# Substitutions in an antibody Fv designed against a PemK/MazF family toxin

The target is a bacterial PemK/MazF family toxin from a type II toxin-antitoxin system.

Target sequence: MTNYNPGDIVLAPFPFSDLKTKKLRPVLVLANIVFDKKRRLYPVAMVTSQIDSGFIEGDTLLEDWEKSGLLYPSKVRLGKLVTIEHEIIVKKIGTLSSNDSINISRSLKKIFQSWL

Starting Fv, numbered sequentially along each chain: VH: EVQLVESGGGLVQPGGSLRLSCAASGFTFRNYWMSWVRQAPGKGLEWVANIGQSGSYTYYLDSLKGRFTISRDNAKNSLYLQMNSLRAEDTAVYYCARTPDDYEEEEPPWGQGTLVTVSS VL: DIQMTQSPSSLSASVGDRVTITCRASQGNSHGDAWYQQKPGKAPKLLLYATSYLESGVPSRFSGSGSGTDFTLTISSLQPEDFATYYCQQIKGGQVTFGQGTKVEIK

In silico complex, binder last:
């Protein structure tokens, strides 16, 4: 059983907008939550190549997108989160670089500052 | 009814230039990466260029870099390919397409193509 | 740049045959490959993406497999509408590369 770790970039059907469309997308694993010994939950953030289209708080450009297994220049939308089950994840395509991990950490802290 | 309609193809002499256009409708053009793909008569598909939403990011087939320029005008929902220093091997049908990736919810559309013939 | 090499370049088959087309990339990506079908005079049509995932509306007789740099398209029982040219495709580093194509002809 392969566990996914924070910072992993994986392909999964992102549950979204038109329930009739089921297409795989890259998402960023933010955490690995053990529900019980047989189930794991993964809070994930949207990854998108739509880097020129509109800013929302938490958008974080990935400087090392290619080394992380992404196909195009991409950003992470930390304002668009969902929790998915282990079984929905199709495969791991890469991992954030150290530099991008630092930038993601900063953005997460800013978004959740009122709770931290 | 997503549509991509290419135009600007034709007959041109070697060393000449052409500018291809692609008119997009039925979707929010400015939100998508766009591509030009070509196919020589009786040959396979060959990717030519990609362009990002604002035009800031462009990628080319290495052999075409410097001769071909992809551009877009989001106000006119239009994609362009400027082709300079044309050669006989550039003879092909040129397709406009939304760039394939895993971020789109539906099959990326293709145009019907416009023929470019480079011949003396 | 990525090179995509398909094998065979062409093949002849009868309706009902199992058809297998292979594709080798000079470099892999972590997403896998896509497969397109093209009929004469028409734009290419996406069949599979991420190696093994069928595009909506594509018959289940089409399947894909592979990993790393080696990919396979299989048609389990060839139908008359399946006589076409097939292309593998990969994206890496913002660049799109097609294989040279495999023409599937009626025997």
């Amino acid at each position: 059983m392969t566990n996914y770790n924070p910072g992993d970039i994986v392909l999964a059907p992102f549950p979204f907008s038109d329930l009739k469309t089921k297409k795989l997308r890259p998402v960023l694993v933010l955490a690995n939550i053990v529900f019980d010994k047989k189930r794991r939950l993964y809070p994930v953030a949207m990854v998108t190549s739509q880097i020129d289209s509109g800013f929302i708080e938490g958008d974080t450009l990935l400087e090392d997108w290619e080394k992380s297994g992404l196909l195009y220049p991409s950003k992470v939308r930390l304002g668009k989160l969902v929790t998915i089950e282990h079984e929905i994840i199709v495969k791991k395509i890469g991992t954030l670089s150290s530099n991008d991990s630092i930038n993601i950490s900063r953005s997460l802290k800013k978004i959740f500052q009122s709770w931290l | 009814e997503v549509q991509l309609v290419e135009s600007g193809g034709g007959l041109v002499q070697p060393g000449g230039s052409l500018r291809l256009s692609c008119a997009a409708s039925g979707f929010t053009f400015r939100n998508y990466w766009m591509s030009w793909v070509r196919q020589a008569p009786g040959k396979g598909l060959e990717w030519v260029a990609n362009i990002g939403q604002s035009g800031s990011y462009t990628y080319y087939l290495d052999s075409l870099k410097g001769r071909f320029t992809i551009s877009r005008d989001n106000a006119k929902n239009s994609l362009y390919l400027q082709m300079n220093s044309l050669r006989a091997e550039d003879t092909a049908v040129y397709y406009c397409a939304r760039t394939p990736d895993d971020y789109e919810e539906e099959e990326p559309p293709w145009g019907q193509g416009t023929l470019v013939t480079v011949s003396s | 740049d990525i090179q995509m090499t398909q094998s065979p370049s062409s093949l002849s088959a009868s309706v009902g045959d199992r058809v297998t087309i292979t594709c080798r990339a000079s470099q892999g990506n972590s997403h896998g490959d896509a497969w397109y079908q093209q009929k004469p005079g028409k734009a290419p049509k996406l069949l599979l993406y991420a190696t093994s995932y069928l595009e909506s509306g594509v018959p289940s007789r089409f399947s894909g497999s592979g990993s790393g740099t080696d990919f396979t398209l299989t048609i389990s029982s060839l139908q008359p509408e399946d006589f076409a040219t097939y292309y593998c495709q990969q994206i890496k580093g913002g660049q799109v590369t097609f294989g040279q194509g495999t023409k599937v002809e009626i025997k």

All structures and outcomes described here are computed predictions, and none comes from an assay.

## 1. Light-chain H31->I

Light-chain H31->I leaves the predicted hold on the target about as it is in the starting design. In CDR-L1, histidine rests against target L71 and I93 and hydrogen bonds to target G69 and K91. Isoleucine keeps only the nonpolar contacts, while light-chain S30 moves its hydrogen bond from the backbone of target I93 to that of G69, which may compensate. Histidine is retained.

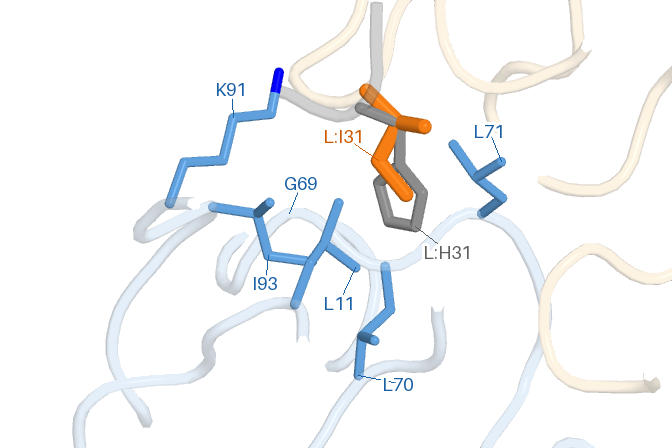
Light-chain H31->I beside target G69, L71, K91 and I93, with the old side chain gray, the new one orange and target residues blue. The close-ups each come from a single predicted structure, whose polar contacts are dashed; the description keeps to bonds found in a majority of the models.

## 2. Heavy-chain Y57->R / light-chain G32->N

Heavy-chain Y57->R / light-chain G32->N is predicted to make the Fv stick far less tightly. Heavy-chain Y57, in CDR-H2, lies against target I51 and P73, and light-chain G32, in CDR-L1, only grazes target K91. The variant cannot be placed reliably on the target, so its contacts are unknown. Lost aromatic packing or crowding at the glycine could be responsible, and neither substitution is kept.

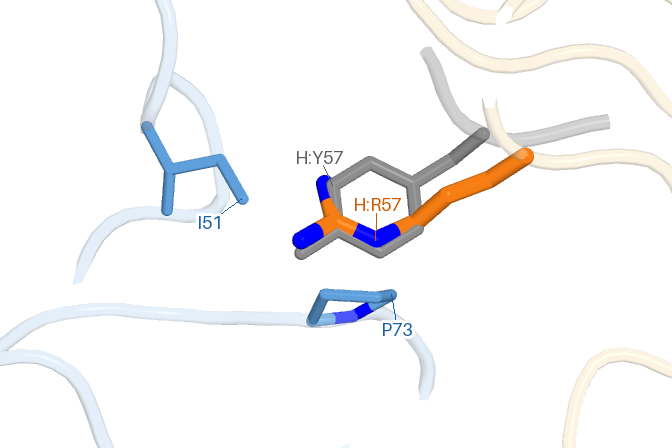
Heavy-chain Y57->R with target I51 and P73.

## 3. Light-chain Y49->F

The computed effect of light-chain Y49->F is strongly unfavorable for binding. This framework tyrosine sits against target K23 and L24, and the phenylalanine variant yields no dependable bound structure. Only a hydroxyl is removed, and it has no hydrogen bond to the target in the starting design, so the contacts do not explain so large a loss. Tyrosine stays.

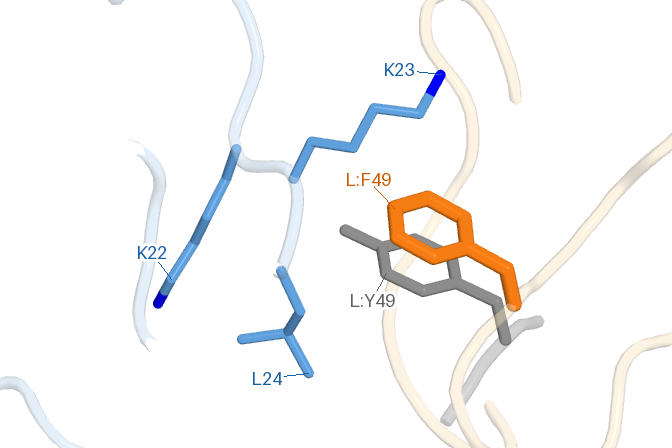
Light-chain Y49->F with target K22, K23 and L24.

## 4. Heavy-chain D101->T

Relative to the best design so far, heavy-chain D101->T gives a better predicted binder. Both side chains at this CDR-H3 position contact target Y72, but threonine offers a methyl group and no charge, which plausibly suits an aromatic neighbor better. Nearby, heavy-chain D102 gains contact with target T48 and a hydrogen bond to the backbone of target S49, as heavy-chain Y103 withdraws from both residues. The substitution is carried forward.

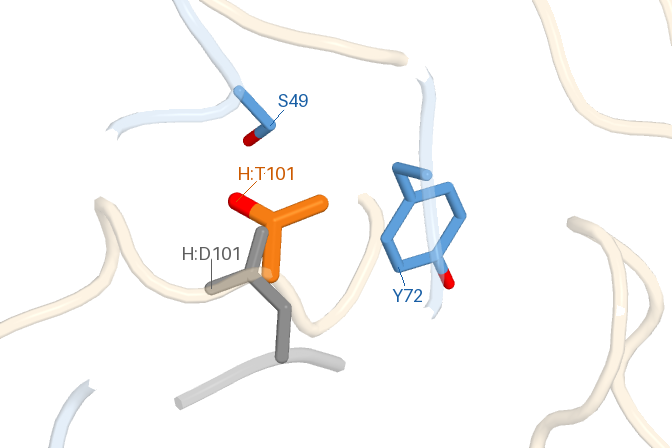
Heavy-chain D101->T with target S49 and Y72.

## 5. Heavy-chain G52->S

Heavy-chain G52->S tightens the modelled hold on the target. The CDR-H2 glycine has no consistent partner, whereas serine hydrogen bonds to target D52. Adjacent heavy-chain Q53 adds a backbone hydrogen bond to the same aspartate and a contact with target S53. A small hydroxyl side chain thus appears to reach the carboxylate without crowding the loop. Serine joins heavy-chain T101 in the best design so far.

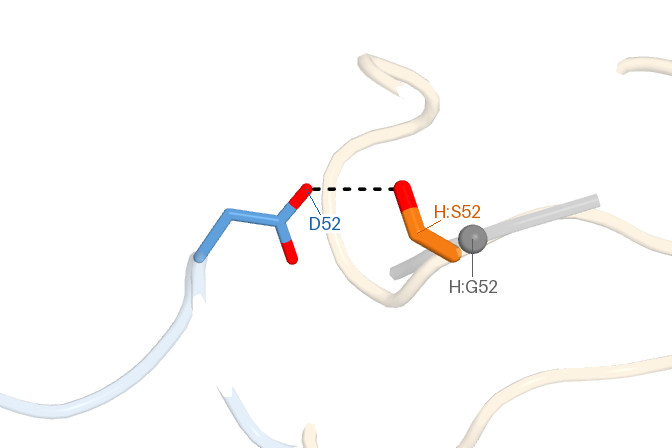
Heavy-chain G52->S with target D52.

## 6. Heavy-chain Q53->F / S54->D

Heavy-chain Q53->F / S54->D is expected to make the Fv stick much less tightly. The original CDR-H2 pair hydrogen bonds to target S49 and D52. Phenylalanine merely leans on target I51 and D52, the new aspartate finds no steady partner, and heavy-chain W33 and S52 also lose their hydrogen bonds to the target. Either the bulky ring or repulsion from target D52 could disturb this polar network. The pair is discarded.

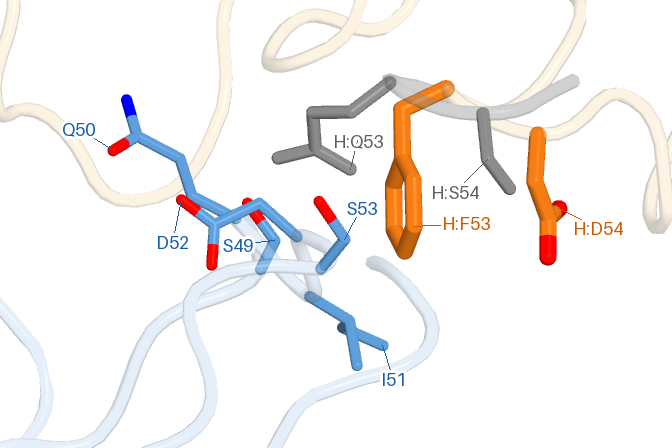
Heavy-chain Q53->F / S54->D with the target loop from S49 to S53.

## 7. Heavy-chain S56->Y / light-chain I91->R

The predicted effect of heavy-chain S56->Y / light-chain I91->R is unfavorable for binding. In CDR-H2, serine and tyrosine alike only brush target D52. In CDR-L3, arginine contacts target L71 and Y72 as isoleucine does, but brings a charge to a largely nonpolar patch. Heavy-chain P100 loses its backbone hydrogen bond to target Y72, although heavy-chain T101 gains one to target S49. The charge is a plausible cause, but the two effects cannot be separated, and neither substitution is kept.

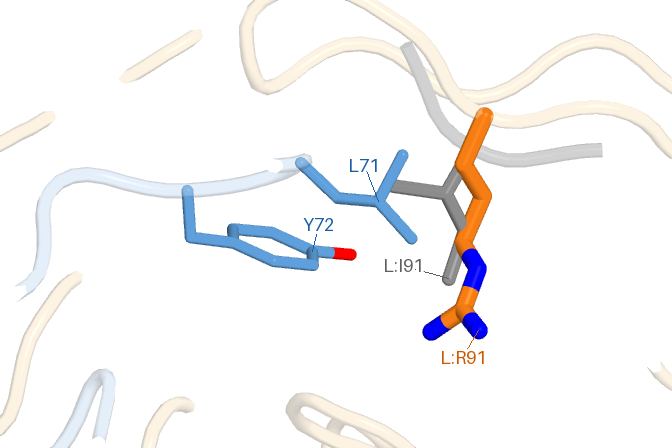
Light-chain I91->R with target L71 and Y72.

## 8. Heavy-chain Y57->W

Compared with the best design so far, heavy-chain Y57->W gives a roughly equivalent predicted binder. Tryptophan covers target I51 and P73 just as tyrosine does, while heavy-chain Q53 loses contact with target S53. This nonpolar surface seems to accept either aromatic side chain without rewarding the larger one. Tyrosine is retained.

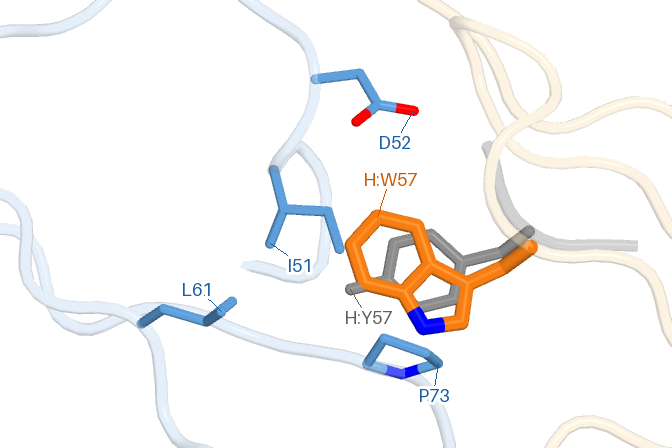
Heavy-chain Y57->W with target I51, D52, L61 and P73.

## 9. Heavy-chain S52->K

Heavy-chain S52->K leaves the computed hold on the target far looser. The serine hydrogen bond to target D52 disappears, and lysine, despite its complementary charge, makes only glancing contact with target I51 and D52. Heavy-chain Q53 loses its backbone hydrogen bond to that aspartate, and heavy-chain Y57 parts from target I51. The long side chain probably does not fit, and serine stays.

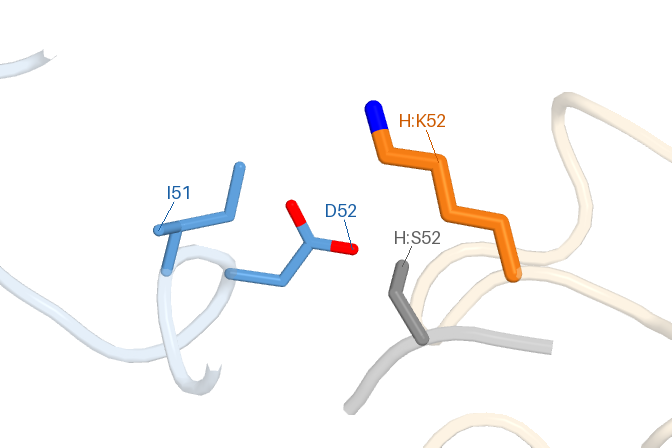
Heavy-chain S52->K with target I51 and D52.

## 10. Light-chain Y53->Q

With light-chain Y53->Q, the Fv is predicted to stick much as before. The CDR-L2 tyrosine touches target L24 and V90, whereas glutamine reaches only L24. Light-chain Y49 gains a hydrogen bond to the backbone of target L24, so the lost contact may be either minor or offset. The substitution is not adopted.

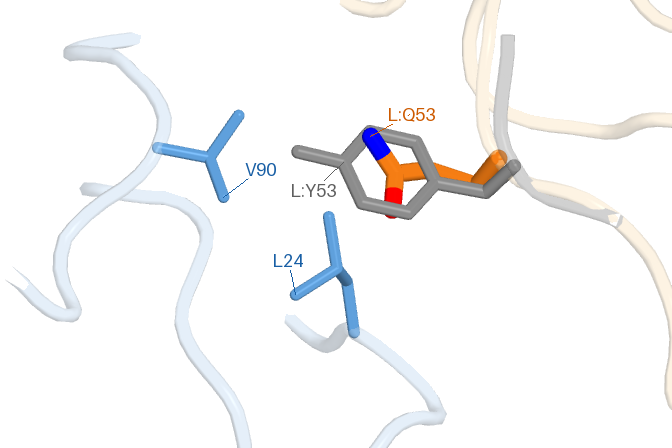
Light-chain Y53->Q with target L24 and V90.

## 11. Heavy-chain D102->L / light-chain N29->L

The modelled effect of heavy-chain D102->L / light-chain N29->L is unfavorable for binding. In the best design so far, the CDR-H3 aspartate hydrogen bonds to target R25 and S49 and rests on target P26. Leucine exchanges all of these for contact with target L71. In CDR-L1, the asparagine touches target L71, while its replacement scarcely reaches target K91. The lost hydrogen bonds may matter most, but neither substitution is tested alone, and both are dropped.

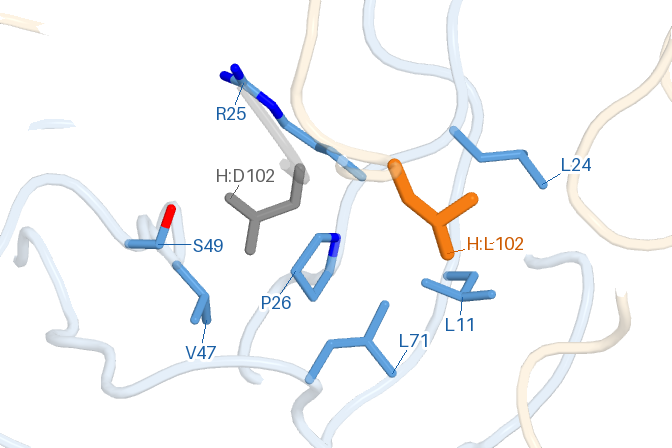
Heavy-chain D102->L with target R25, P26, S49 and L71.

## 12. Heavy-chain S52->M

Relative to the best design so far, heavy-chain S52->M gives a poorer predicted binder. Methionine reaches target I51 but gives up the hydrogen bond to target D52. Heavy-chain Q53 again loses its backbone bond to that aspartate, and heavy-chain Y59 leaves target P73. Together with the glycine and lysine results, this suggests a position suited to a small hydrogen bond donor. Serine is retained.

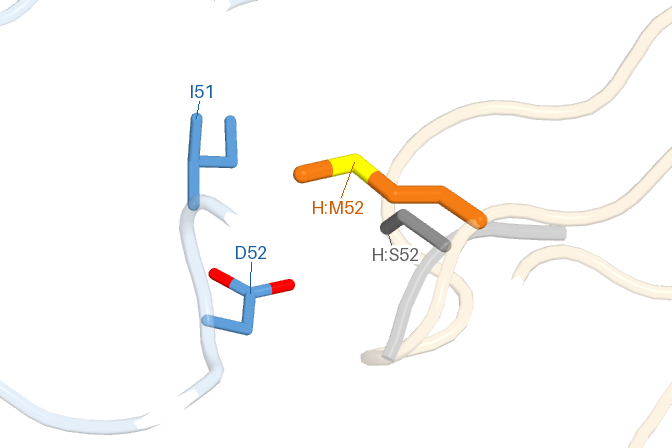
Heavy-chain S52->M with target I51 and D52.

## 13. Heavy-chain E105->D

Heavy-chain E105->D leaves the predicted hold essentially unchanged. The CDR-H3 glutamate touches target F16 and T21 and lies near the like charge of target D18. The shorter aspartate keeps only the T21 contact. Reduced packing and reduced repulsion may cancel, or the position may contribute little. Glutamate stays.

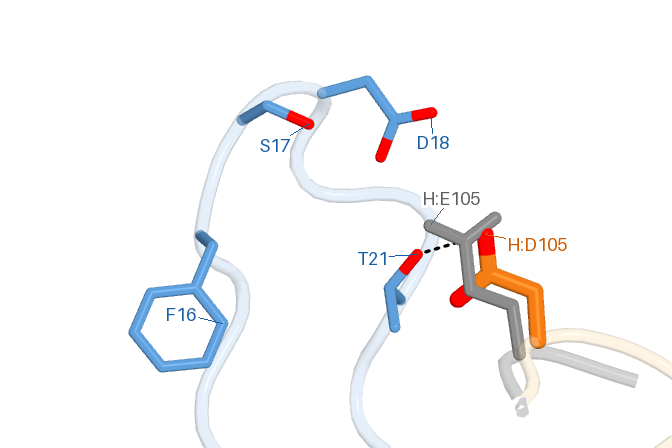
Heavy-chain E105->D with target F16, S17, D18 and T21.

## 14. Heavy-chain Q53->D / S54->G

Heavy-chain Q53->D / S54->G is predicted to make the Fv stick more tightly. Aspartate gives up the glutamine's hydrogen bond to target S49 but bonds to the backbone of target I51, D52 and S53 and to the S53 side chain. Glycine lacks the serine hydroxyl yet keeps a backbone hydrogen bond to target D52, which gains further bonds from heavy-chain G55 and S56.

These interactions apparently outweigh the closeness of the two aspartates, and glycine may let the loop turn its backbone toward the target carboxylate. The gain cannot be assigned to either substitution alone, and both are carried forward.

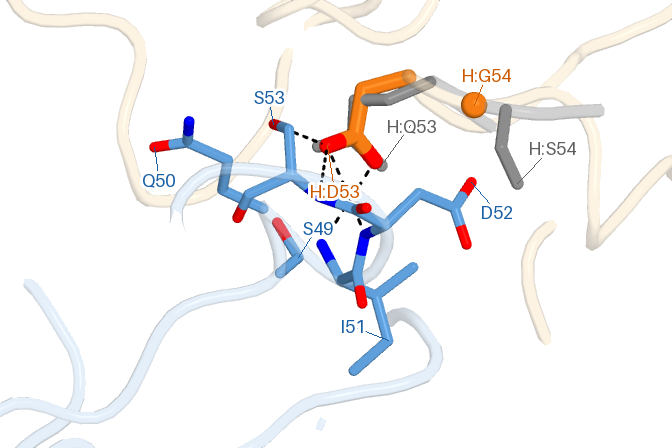
Heavy-chain Q53->D / S54->G with target S49, Q50, I51, D52 and S53.

## Final design and what the predictions favor

The best design overall carries heavy-chain G52->S / Q53->D / S54->G / D101->T with an unchanged light chain, and is predicted to bind far better than the starting design.

Final sequence: VH: EVQLVESGGGLVQPGGSLRLSCAASGFTFRNYWMSWVRQAPGKGLEWVANISDGGSYTYYLDSLKGRFTISRDNAKNSLYLQMNSLRAEDTAVYYCARTPTDYEEEEPPWGQGTLVTVSS VL: DIQMTQSPSSLSASVGDRVTITCRASQGNSHGDAWYQQKPGKAPKLLLYATSYLESGVPSRFSGSGSGTDFTLTISSLQPEDFATYYCQQIKGGQVTFGQGTKVEIK

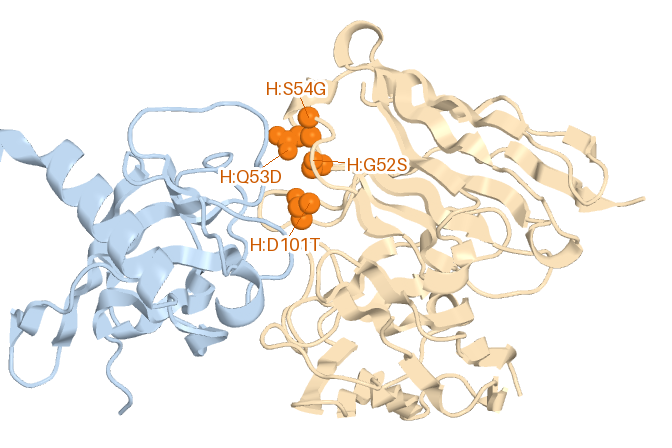
The final complex, with the target pale blue, the Fv pale orange and side chains that differ from the start as orange spheres.

The predictions favor a compact, polar CDR-H2 against the target loop from S49 to S53. Serine at heavy-chain 52 and the aspartate-glycine pair at 53 and 54 help surround target D52 with hydrogen bonds and engage the neighboring backbone. Beside them, heavy-chain 57 suits an aromatic residue, either tyrosine or tryptophan, over target I51 and P73.

Around target L71, Y72 and P73, the modelled interface favors uncharged packing, supplied by heavy-chain W33, Y59 and T101 and light-chain H31 and I91. Light-chain Y49, against target K23 and L24, is best left as tyrosine. There is more latitude at light-chain 31 and 53 and heavy-chain 105, which tolerate isoleucine, glutamine and aspartate, respectively.

The predictions argue against long side chains at heavy-chain 52, even one with a complementary charge, and against phenylalanine at light-chain 49. On the weaker evidence of paired substitutions, they also discourage arginine at heavy-chain 57 or light-chain 91, leucine in place of heavy-chain D102, and phenylalanine with aspartate at heavy-chain 53 and 54.